The target is prefoldin subunit beta from Candidatus Woesearchaeota archaeon.

Target sequence: MTKEAEIQEKIMQMQSLQQRLQVFAAQKQQFQLQQIEIENALKEVSKTKKPVYSLVGEIMIEKTVSSIKKDLEIKKKEIDIKVKNIEIQEKKTRKSADELQKEVTKVLK

Starting binder sequence: MMEELIEEIKRLAELLHIRYNAEVELEGPDTIYVYLDGVTFEADDEEEFREFLEILRELEEVARQ

Here is the predicted structure of the unmutated complex.
């Protein structure tokens, strides 16, 4: 294995890690938009005593404010956990990419 | 210790499979891939196994509610 082949392999690994980071960022943004929607729904539900409605498939189901609030709080917990998990993976992936960058920089000097 | 952590992760993933599409794949003796709602996570040391296990336990607690 030549020195040039080793450098090229590390550069390809860096590119792969950067692609993974882009995927994680997009997935996190999707969940973060859901977090905002849930928080907005919780604010709106807190302002009203009127019946609220939940869409189940193609059917609208009337629910109490208390029931909808509970459902939204559960969904919020799930999404918060999924975002936490993605952030753990982002941290690991950034660390690996930084280490590869240092290795490549050493060889080019 | 890593073997015990991997077995518990596999057990929890089986429990959460239907709700979250949880799956675990082994690669060699020290690396697992965990699929969770279409997101792939990689763990390859004891600290990372414990982090995933904590995530799965949190999801299991939520699923019970």
């Amino acid at each position: 294995m030549t020195k040039e082949a080793e450098i090229q392999e590390k550069i390809m690994q860096m590119q792969s890690l950067q692609q993974r980071l882009q995927v994680f960022a997009a997935q996190k943004q999707q969940f973060q938009l859901q977090q905002i929607e849930i928080e907005n729904a919780l604010k709106e539900v807190s302002k009203t005593k009127k019946p609220v409605y939940s869409l189940v498939g193609e059917i609208m189901i009337e629910k109490t404010v208390s029931s909808i609030k509970k459902d939204l709080e559960i969904k919020k917990k799930e999404i918060d956990i999924k975002v936490k998990n993605i952030e753990i993976q982002e941290k690991k992936t950034r660390k690996s990419a930084d280490e590869l960058q240092k290795e490549v920089t050493k060889v080019l000097k | 210790m890593m073997e015990e952590l991997i077995e518990e992760i596999k057990r929890l993933a089986e429990l959460l499979h239907i709700r979250y599409n949880a799956e675990v794949e082994l690669e060699g003796p020290d690396t697992i891939y965990v699929y969770l709602d279409g997101v792939t996570f990689e763990a390859d040391d004891e600290e990372e196994f414990r982090e995933f296990l904590e995530i799965l336990r949190e999801l299991e607690e939520v699923a019970r509610q």

Every structure and binding outcome here is a computed prediction, and none has been measured.

In the first round the binder receives p.Glu42Leu/p.Glu48Ile/p.Glu54Asp/p.Glu58Tyr, and the predicted outcome for binding is a large decline. In the starting design, Glu42 on strand 3 forms a salt bridge with target Arg20, while Glu48 and Glu58 on helix 2 pair with target Lys92 and Lys84. Glu54 has no steady partner. The variant has no reliable pose, plausibly because it gives up all these charge pairs at once. The starting design remains the reference, the best design so far, on which each round builds.

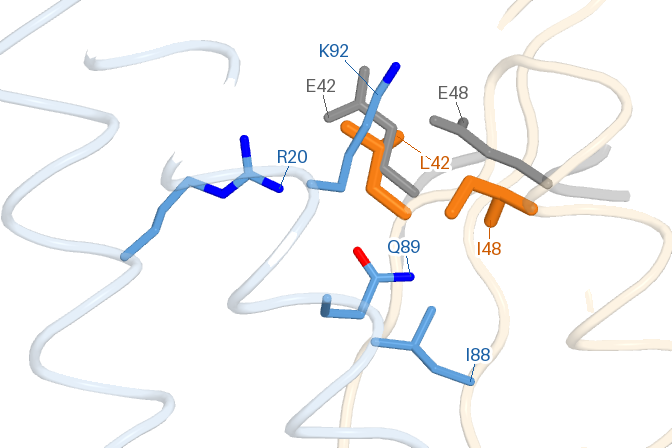
Binder edits p.Glu42Leu/p.Glu48Ile near target Arg20, Gln89 and Lys92, with old side chains gray, new ones orange and target residues blue. Throughout, dashed lines are the polar contacts of just the one model drawn; the text follows the consensus of the predictions, so the two can differ.

Following p.Arg19Met/p.Glu42Gln/p.Glu58Ala/p.Leu59Phe, predicted affinity decreases relative to the reference. Met19 on helix 1 loses the arginine's salt bridge to target Glu78, and Gln42 holds target Arg20 by only a hydrogen bond. Ala58 and Phe59 still lie against target Ile81, but the pairing with target Lys84 is gone. The combined loss of salt bridges may account for the drop.

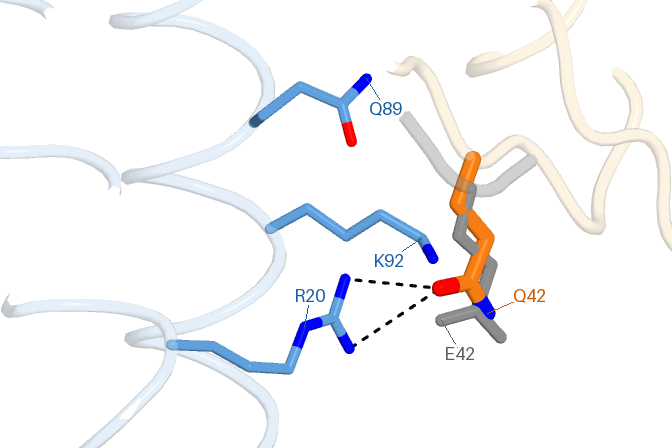
Binder edit p.Glu42Gln near target Arg20, Gln89 and Lys92.

For the p.Val39Glu/p.Asp44Gln/p.Glu48Asp/p.Glu51Arg variant, we'd expect binding on par with the reference's. Glu39 on strand 3 keeps the valine's contact with target Gln27 and adds a hydrogen bond, while Arg51 on helix 2 rests more fully on target Ile88. Loop residue 44 loses its salt bridge to target Lys92, though Asp48 keeps its own. Gains and losses may cancel, and the edits are not kept.

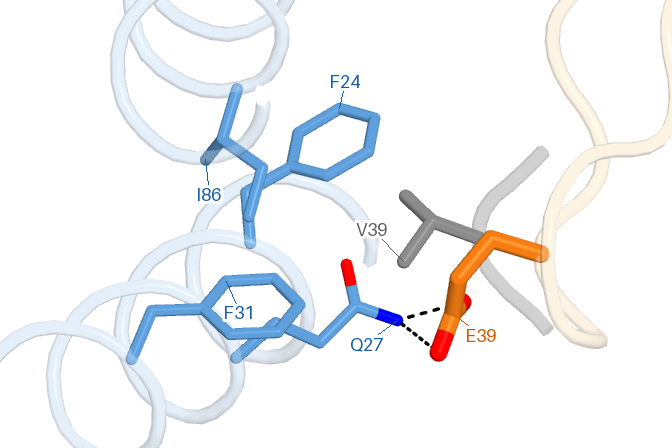
Binder edit p.Val39Glu near target Phe24, Gln27, Phe31 and Ile86.

Relative to the reference, p.Phe41Val/p.Ile55His is predicted to make a much poorer binder. Phe41 on strand 3 ordinarily covers target Asn85, Ile86 and Gln89, and Ile55 on helix 2 sits among target Ile81, Lys84, Asn85 and Ile88. No dependable complex emerges. A polar histidine probably suits that largely hydrophobic patch badly, although neither edit is tested alone.

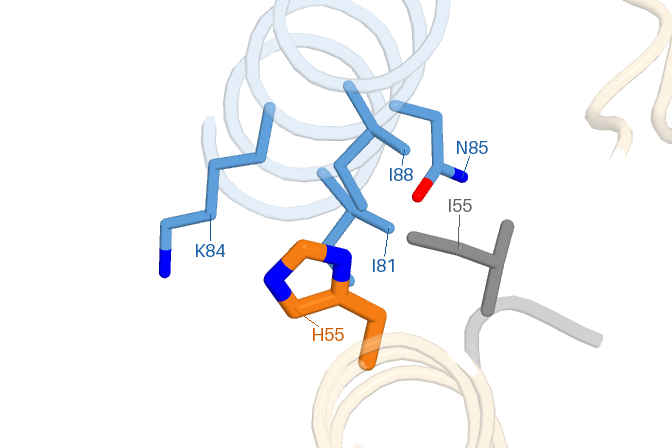
Binder edit p.Ile55His near target Ile81, Lys84, Asn85 and Ile88.

The binder next receives p.Thr40Glu/p.Glu48Asp, and the predicted outcome is an improvement. Asp48 preserves both the packing and the salt bridge with target Lys92. Glu40 on strand 3, like the threonine, only grazes target Arg20 and Phe24, and binder Glu42 loses its salt bridge to that arginine. The contacts do not explain the gain, though extra negative charge near an arginine could help. This variant becomes the reference.

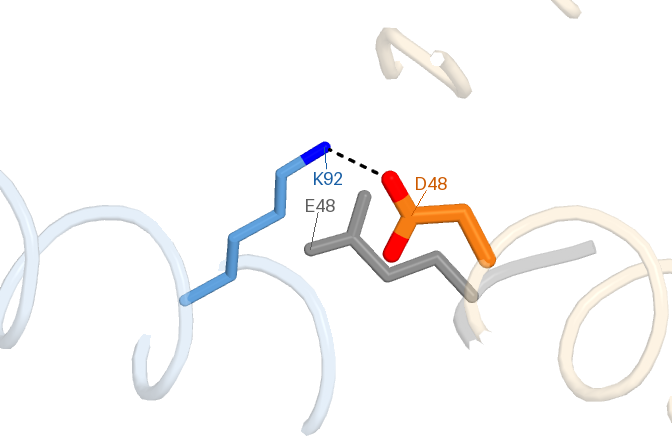
Binder edit p.Glu48Asp near target Lys92.

With p.Arg19Ala/p.Ala43Ser/p.Glu54Lys/p.Leu59Ile, predicted affinity decreases sharply, and the binder cannot be placed reliably. Ala19 cannot replace the salt bridge to target Glu78, and Ile59 reshapes a side chain that rested on target Ile81. Positions 43 and 54 had little or no contact, but Lys54 brings positive charge toward a lysine-rich target face. Any of these could contribute.

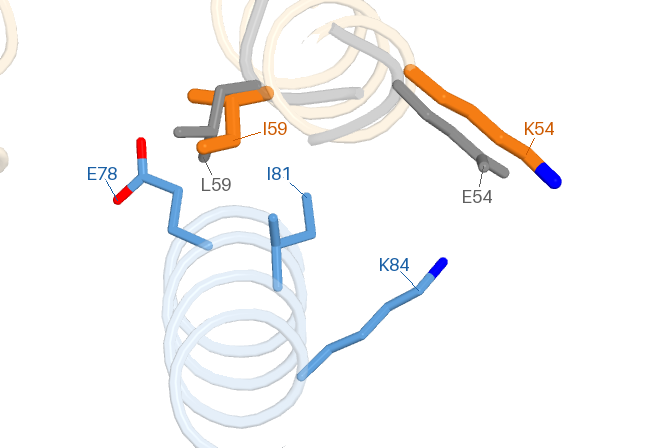
Binder edits p.Leu59Ile/p.Glu54Lys, overlaid on the earlier design's pose, near target Glu78, Ile81 and Lys84.

We'd expect the p.Leu36Phe/p.Glu40Val variant to bind more weakly than the reference. On strand 2, Leu36 only brushed target Asn85, whereas Phe36 leans on target Lys82. Val40 remains at the fringe of the interface. The added contact brings no net benefit, perhaps because the acid near target Arg20 is lost with it.

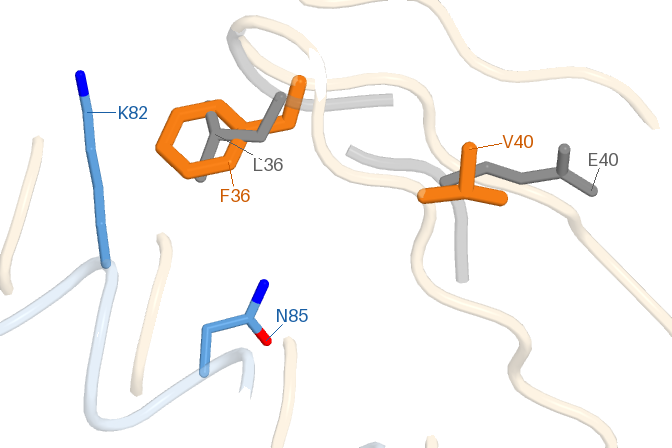
Binder edits p.Glu40Val/p.Leu36Phe near target Lys82 and Asn85.

Compared with the reference, p.Tyr20Phe/p.Phe41Met/p.Asp48Asn/p.Glu54Gln gives an equivalent binder in the prediction. Phe20 on helix 1 still lies against target Glu78 and Lys82 but lacks the hydroxyl that bonded to the glutamate. Met41 covers target Asn85 and Gln89 as the phenylalanine did, and Gln54 stays out of contact. Asn48 loses the salt bridge to target Lys92 while binder Glu42 gains one, which may compensate. The reference stands.

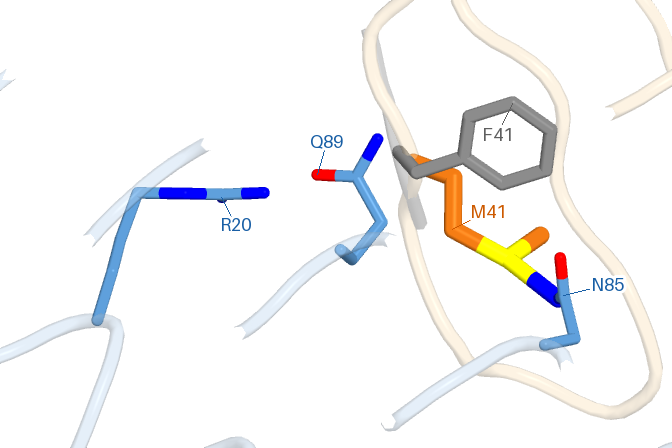
Binder edit p.Phe41Met near target Arg20, Asn85 and Gln89.

The binder is edited to p.Val39Ala/p.Asp48Asn/p.Glu51Ala/p.Glu58Ile, and the predicted result is a large decline with no trustworthy pose. Val39 in the reference nestles against target Gln27, Phe31 and Ile86, a site alanine is probably too small to fill. Three acids also leave helix 2, including the partners of target Lys92 and Lys84. Asn48 was tolerated in the previous round, so it is unlikely to be the whole cause.

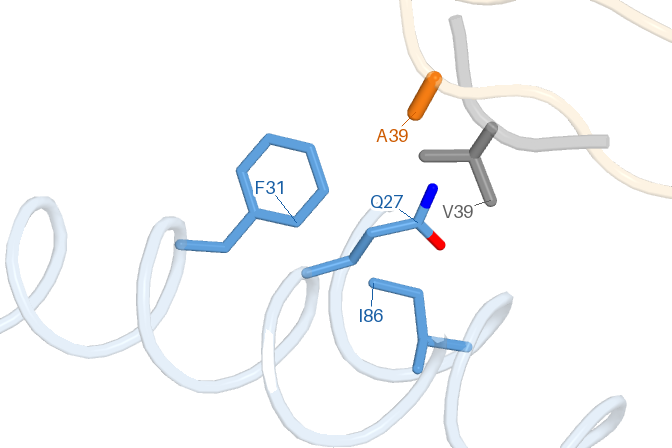
Binder edit p.Val39Ala near target Gln27, Phe31 and Ile86.

Following p.Glu51Gln/p.Glu58Gln, predicted affinity increases over the reference. Gln51 still only skims target Ile88, and Gln58 stays on target Ile81 without the salt bridge to target Lys84, which therefore appears dispensable. On strand 3, Phe41 gains contact with target Phe24 and Ile86, and Glu42 gains a backbone hydrogen bond to target Gln89, though binder Asp37 and Val39 each lose some packing. Neutral amides may sit more comfortably beside the target's isoleucines than acids do. Both edits are carried forward.

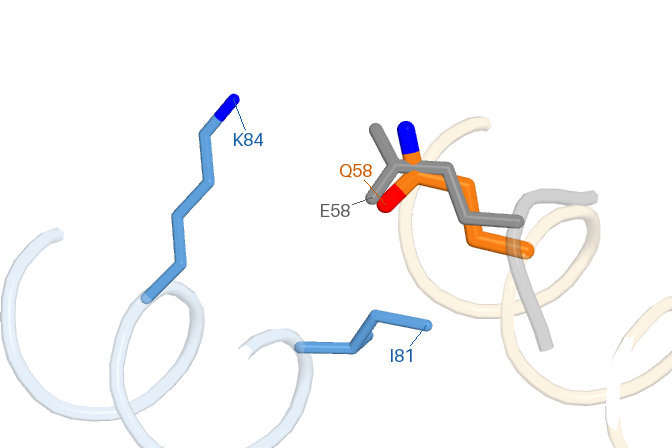
Binder edit p.Glu58Gln near target Ile81 and Lys84.

For p.Glu40Trp/p.Glu42Arg/p.Asp44Ile/p.Leu59Val, we'd expect far weaker binding than the reference's. By now Glu40 forms a salt bridge with target Arg20, and Asp44 has one with target Lys92. The edits remove both, put a positive charge near those basic residues and shorten the side chain resting on target Ile81. The charge mismatch is a likely reason that no convincing pose is found.

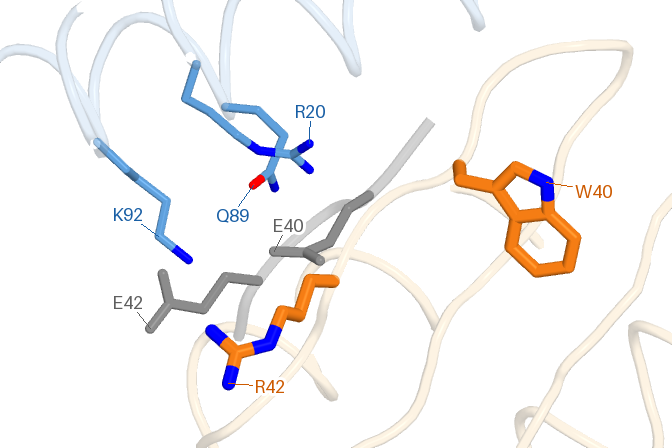
Binder edits p.Glu42Arg/p.Glu40Trp near target Arg20, Gln89 and Lys92.

Relative to the reference, p.Glu25Arg/p.Phe41Asn/p.Glu42Val/p.Phe49Met is predicted to make a better binder. Asn41 trades the ring's broad packing for a hydrogen bond to target Asn85, while still touching target Gln89. The backbone hydrogen bond at position 42 shifts from target Gln89 to target Lys92. Binder Gly38 gains a backbone bond to target Gln27, and Val39 regains target Ile86 while leaving target Phe24. Positions 25 on strand 1 and 49 on helix 2 have no steady contact before or after. Strand 3 may simply seat better, but no single edit can be credited. All four enter the reference.

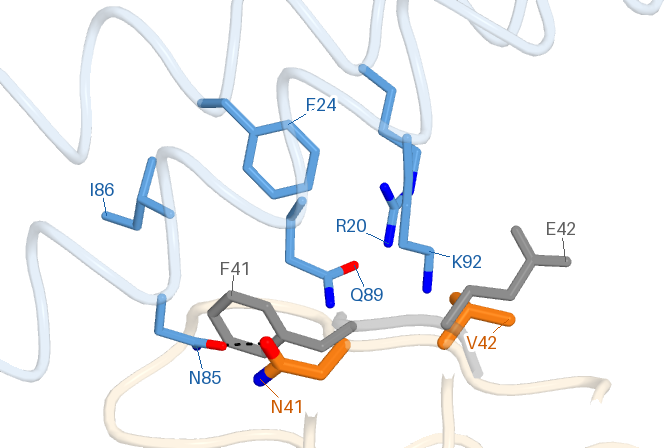
Binder edits p.Phe41Asn/p.Glu42Val near target Arg20, Asn85, Gln89 and Lys92.

The next set of edits is p.Tyr20Lys/p.Val39Ile/p.Gln58Val/p.Gln65Ser, and the predicted outcome is a decline. Lys20 pairs with target Glu78 but sits close to the like charge of target Lys82, and binder Arg19 loses its own salt bridge. Ile39 touches target Phe24 and Gln27 but no longer Phe31 or Ile86, and the backbone bond from binder Gly38 disappears. Val58 adds contact with target Lys77, and terminal Ser65 stays on target Ile74. The disturbances around binder positions 20 and 39 seem to outweigh the gains.

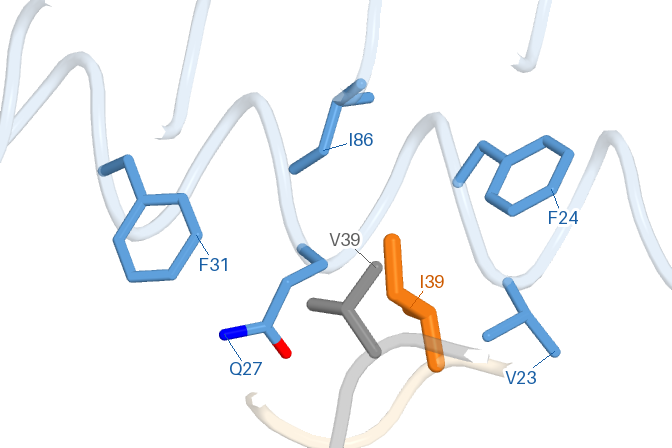
Binder edit p.Val39Ile near target Phe24, Gln27, Phe31 and Ile86.

With p.Val42Glu/p.Asp48Trp/p.Gln51Tyr/p.Ile55Met, predicted affinity decreases against the reference. Glu42 takes over the salt bridge to target Lys92 as Trp48 gives it up, and both new aromatic rings lie on target Ile88. Met55 keeps target Ile81 and Asn85 but loses the isoleucine's contacts with target Lys84 and Ile88. Bulk at the edge apparently does not make up for a looser fit in the center.

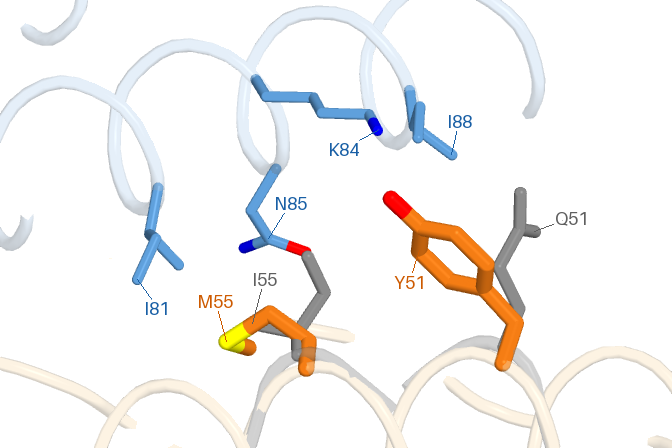
Binder edits p.Ile55Met/p.Gln51Tyr near target Ile81, Lys84, Asn85 and Ile88.

We'd expect p.Arg19Lys/p.Glu40Asn/p.Leu59Gln/p.Gln65Asn to bind much more weakly than the reference. Lys19 hardly reaches target Glu78, so keeping the charge does not keep the salt bridge. Asn40 retains a backbone hydrogen bond to target Arg20 but loses the charge pairing. Gln59 puts a polar group on target Ile81, from which binder Ile55 withdraws, and the shorter Asn65 nearly loses target Ile74. Even conservative-looking edits can loosen several parts of the interface together.

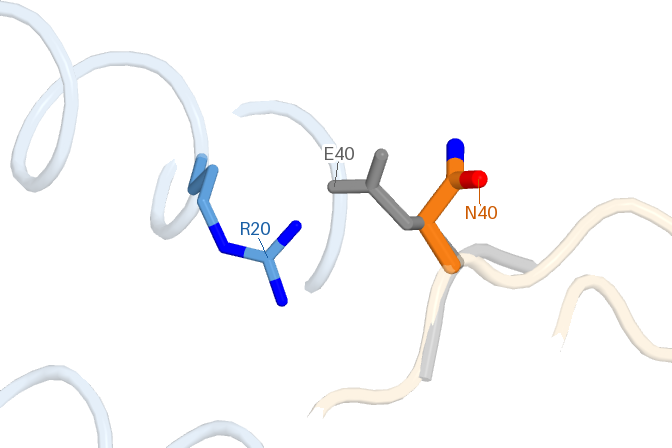
Binder edit p.Glu40Asn near target Arg20.

Against the reference, p.Lys10Gln/p.Ile32Leu/p.Asn41Ser/p.Gln58Met yields an equivalent predicted binder. Positions 10 on helix 1 and 32 on strand 2 stay clear of the target. Ser41 reproduces the hydrogen bond to target Asn85 and the contact with target Gln89, suggesting that either small polar side chain serves. Met58 rests on target Ile81 as the glutamine did. The reference is unchanged.

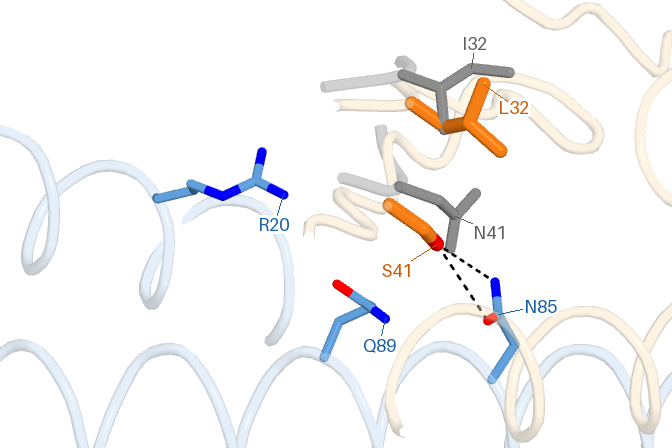
Binder edits p.Asn41Ser/p.Ile32Leu near target Arg20, Asn85 and Gln89.

The binder then receives p.Asn41Asp/p.Val42Asp, and the predicted outcome is a large decline that leaves its placement uncertain. In the reference these positions hydrogen-bond to target Asn85 and, through the backbone, to target Lys92. Aspartate is a poor strand former, and charge at position 41 may be costly to bury. Basic residues nearby evidently do not make every added acid useful.

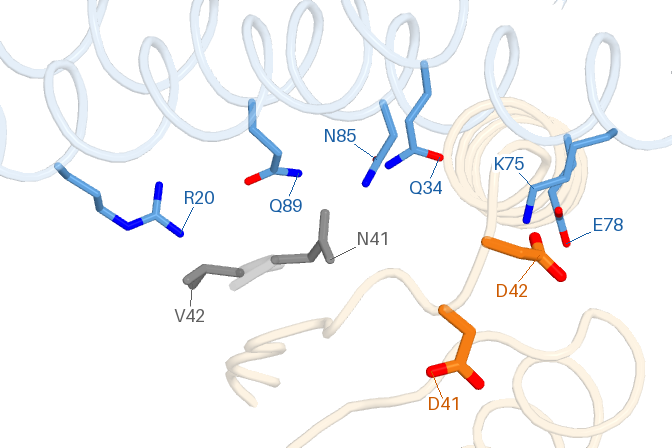
Binder edits p.Asn41Asp/p.Val42Asp, overlaid on the earlier design's pose, with target Arg20, Asn85 and Gln89.

Following p.Glu40Thr/p.Asn41Tyr/p.Val42Glu/p.Gln58Met, predicted affinity falls far below that of the reference. Thr40 loses the salt bridge to target Arg20. Tyr41 covers target Asn85, Ile86 and Gln89 without the asparagine's hydrogen bond, while binder Gly38 and Val39 let go of target Gln27 and Ile86, respectively. Glu42 pairs with target Lys92, and Met58, tolerated earlier, stays on target Ile81. The strand 3 edits, which largely restore its starting chemistry, are the likelier cause.

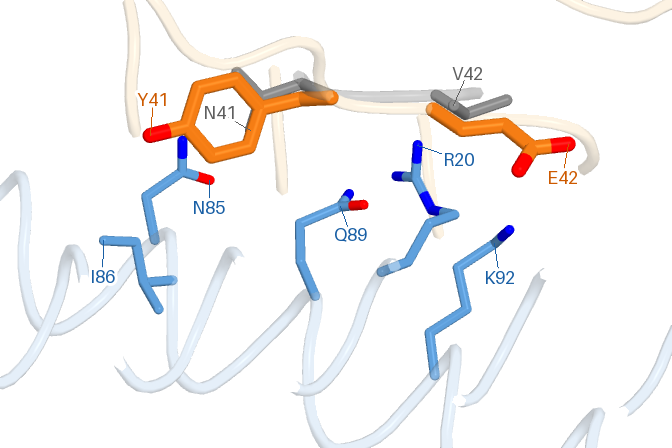
Binder edits p.Asn41Tyr/p.Val42Glu near target Arg20, Asn85, Gln89 and Lys92.

For the p.Val39Lys/p.Val62Ala variant, we'd expect much weaker binding than the reference's. Lys39 touches target Gln27 but abandons target Phe31 and Ile86, and binder Gly38 and Glu40 lose their backbone hydrogen bonds. On helix 2, Ala62 gives up the valine's packing on target Glu78 and makes only glancing contacts. Both strand and helix appear to lose support.

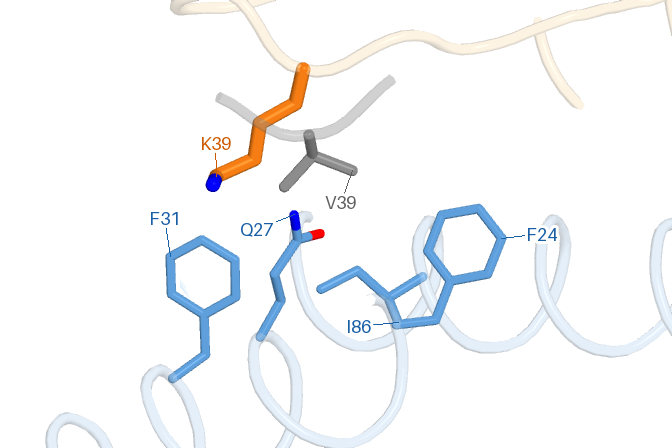
Binder edit p.Val39Lys near target Phe24, Gln27, Phe31 and Ile86.

The best design overall comes from round 12 and carries p.Glu25Arg/p.Thr40Glu/p.Phe41Asn/p.Glu42Val/p.Glu48Asp/p.Phe49Met/p.Glu51Gln/p.Glu58Gln. It is predicted to bind far better than the starting design, with a confidently modelled interface.

Final binder sequence: MMEELIEEIKRLAELLHIRYNAEVRLEGPDTIYVYLDGVENVADDEEDMRQFLEILRQLEEVARQ

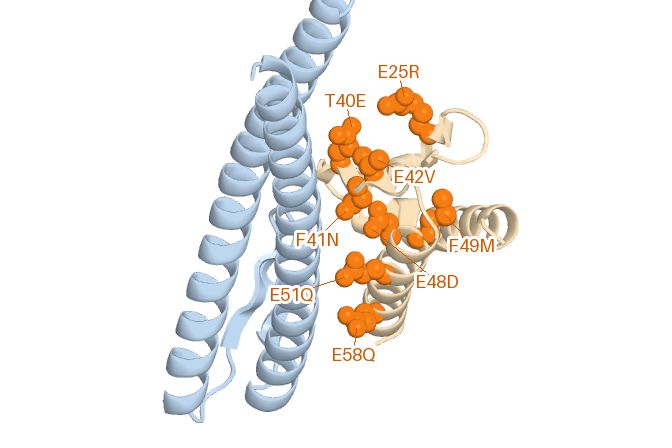
The final complex, with the target pale blue, the binder pale orange and side chains that differ from the start as orange spheres.

The predictions favor a binder that lays strand 3 and helix 2 against the target's helices. Along the strand, they favor a compact Val39 against target Gln27, Phe31 and Ile86, an acidic Glu40 for target Arg20, and a small, neutral hydrogen-bonding residue at 41 for target Asn85. Backbone bonds from binder Gly38, Glu40 and Val42 secure this stretch. On helix 2, they favor hydrophobic Ile55, Leu59 and Val62 along the target surface from Glu78 to Ile88, flanked by neutral glutamines at 51 and 58. Binder Arg19 pairs with target Glu78, aromatic Tyr20 packs beside it, and binder Asp37 and Asp48 meet target Lys82 and Lys92.

Because edits always come in groups, the cautions are also inferences. The predictions disfavor removing several salt bridges together, adding positive charge at binder positions 20, 39 or 42, and placing aspartates at both 41 and 42. They also weigh against shrinking the valines at 39 and 62 or putting polar side chains at 55 and 59.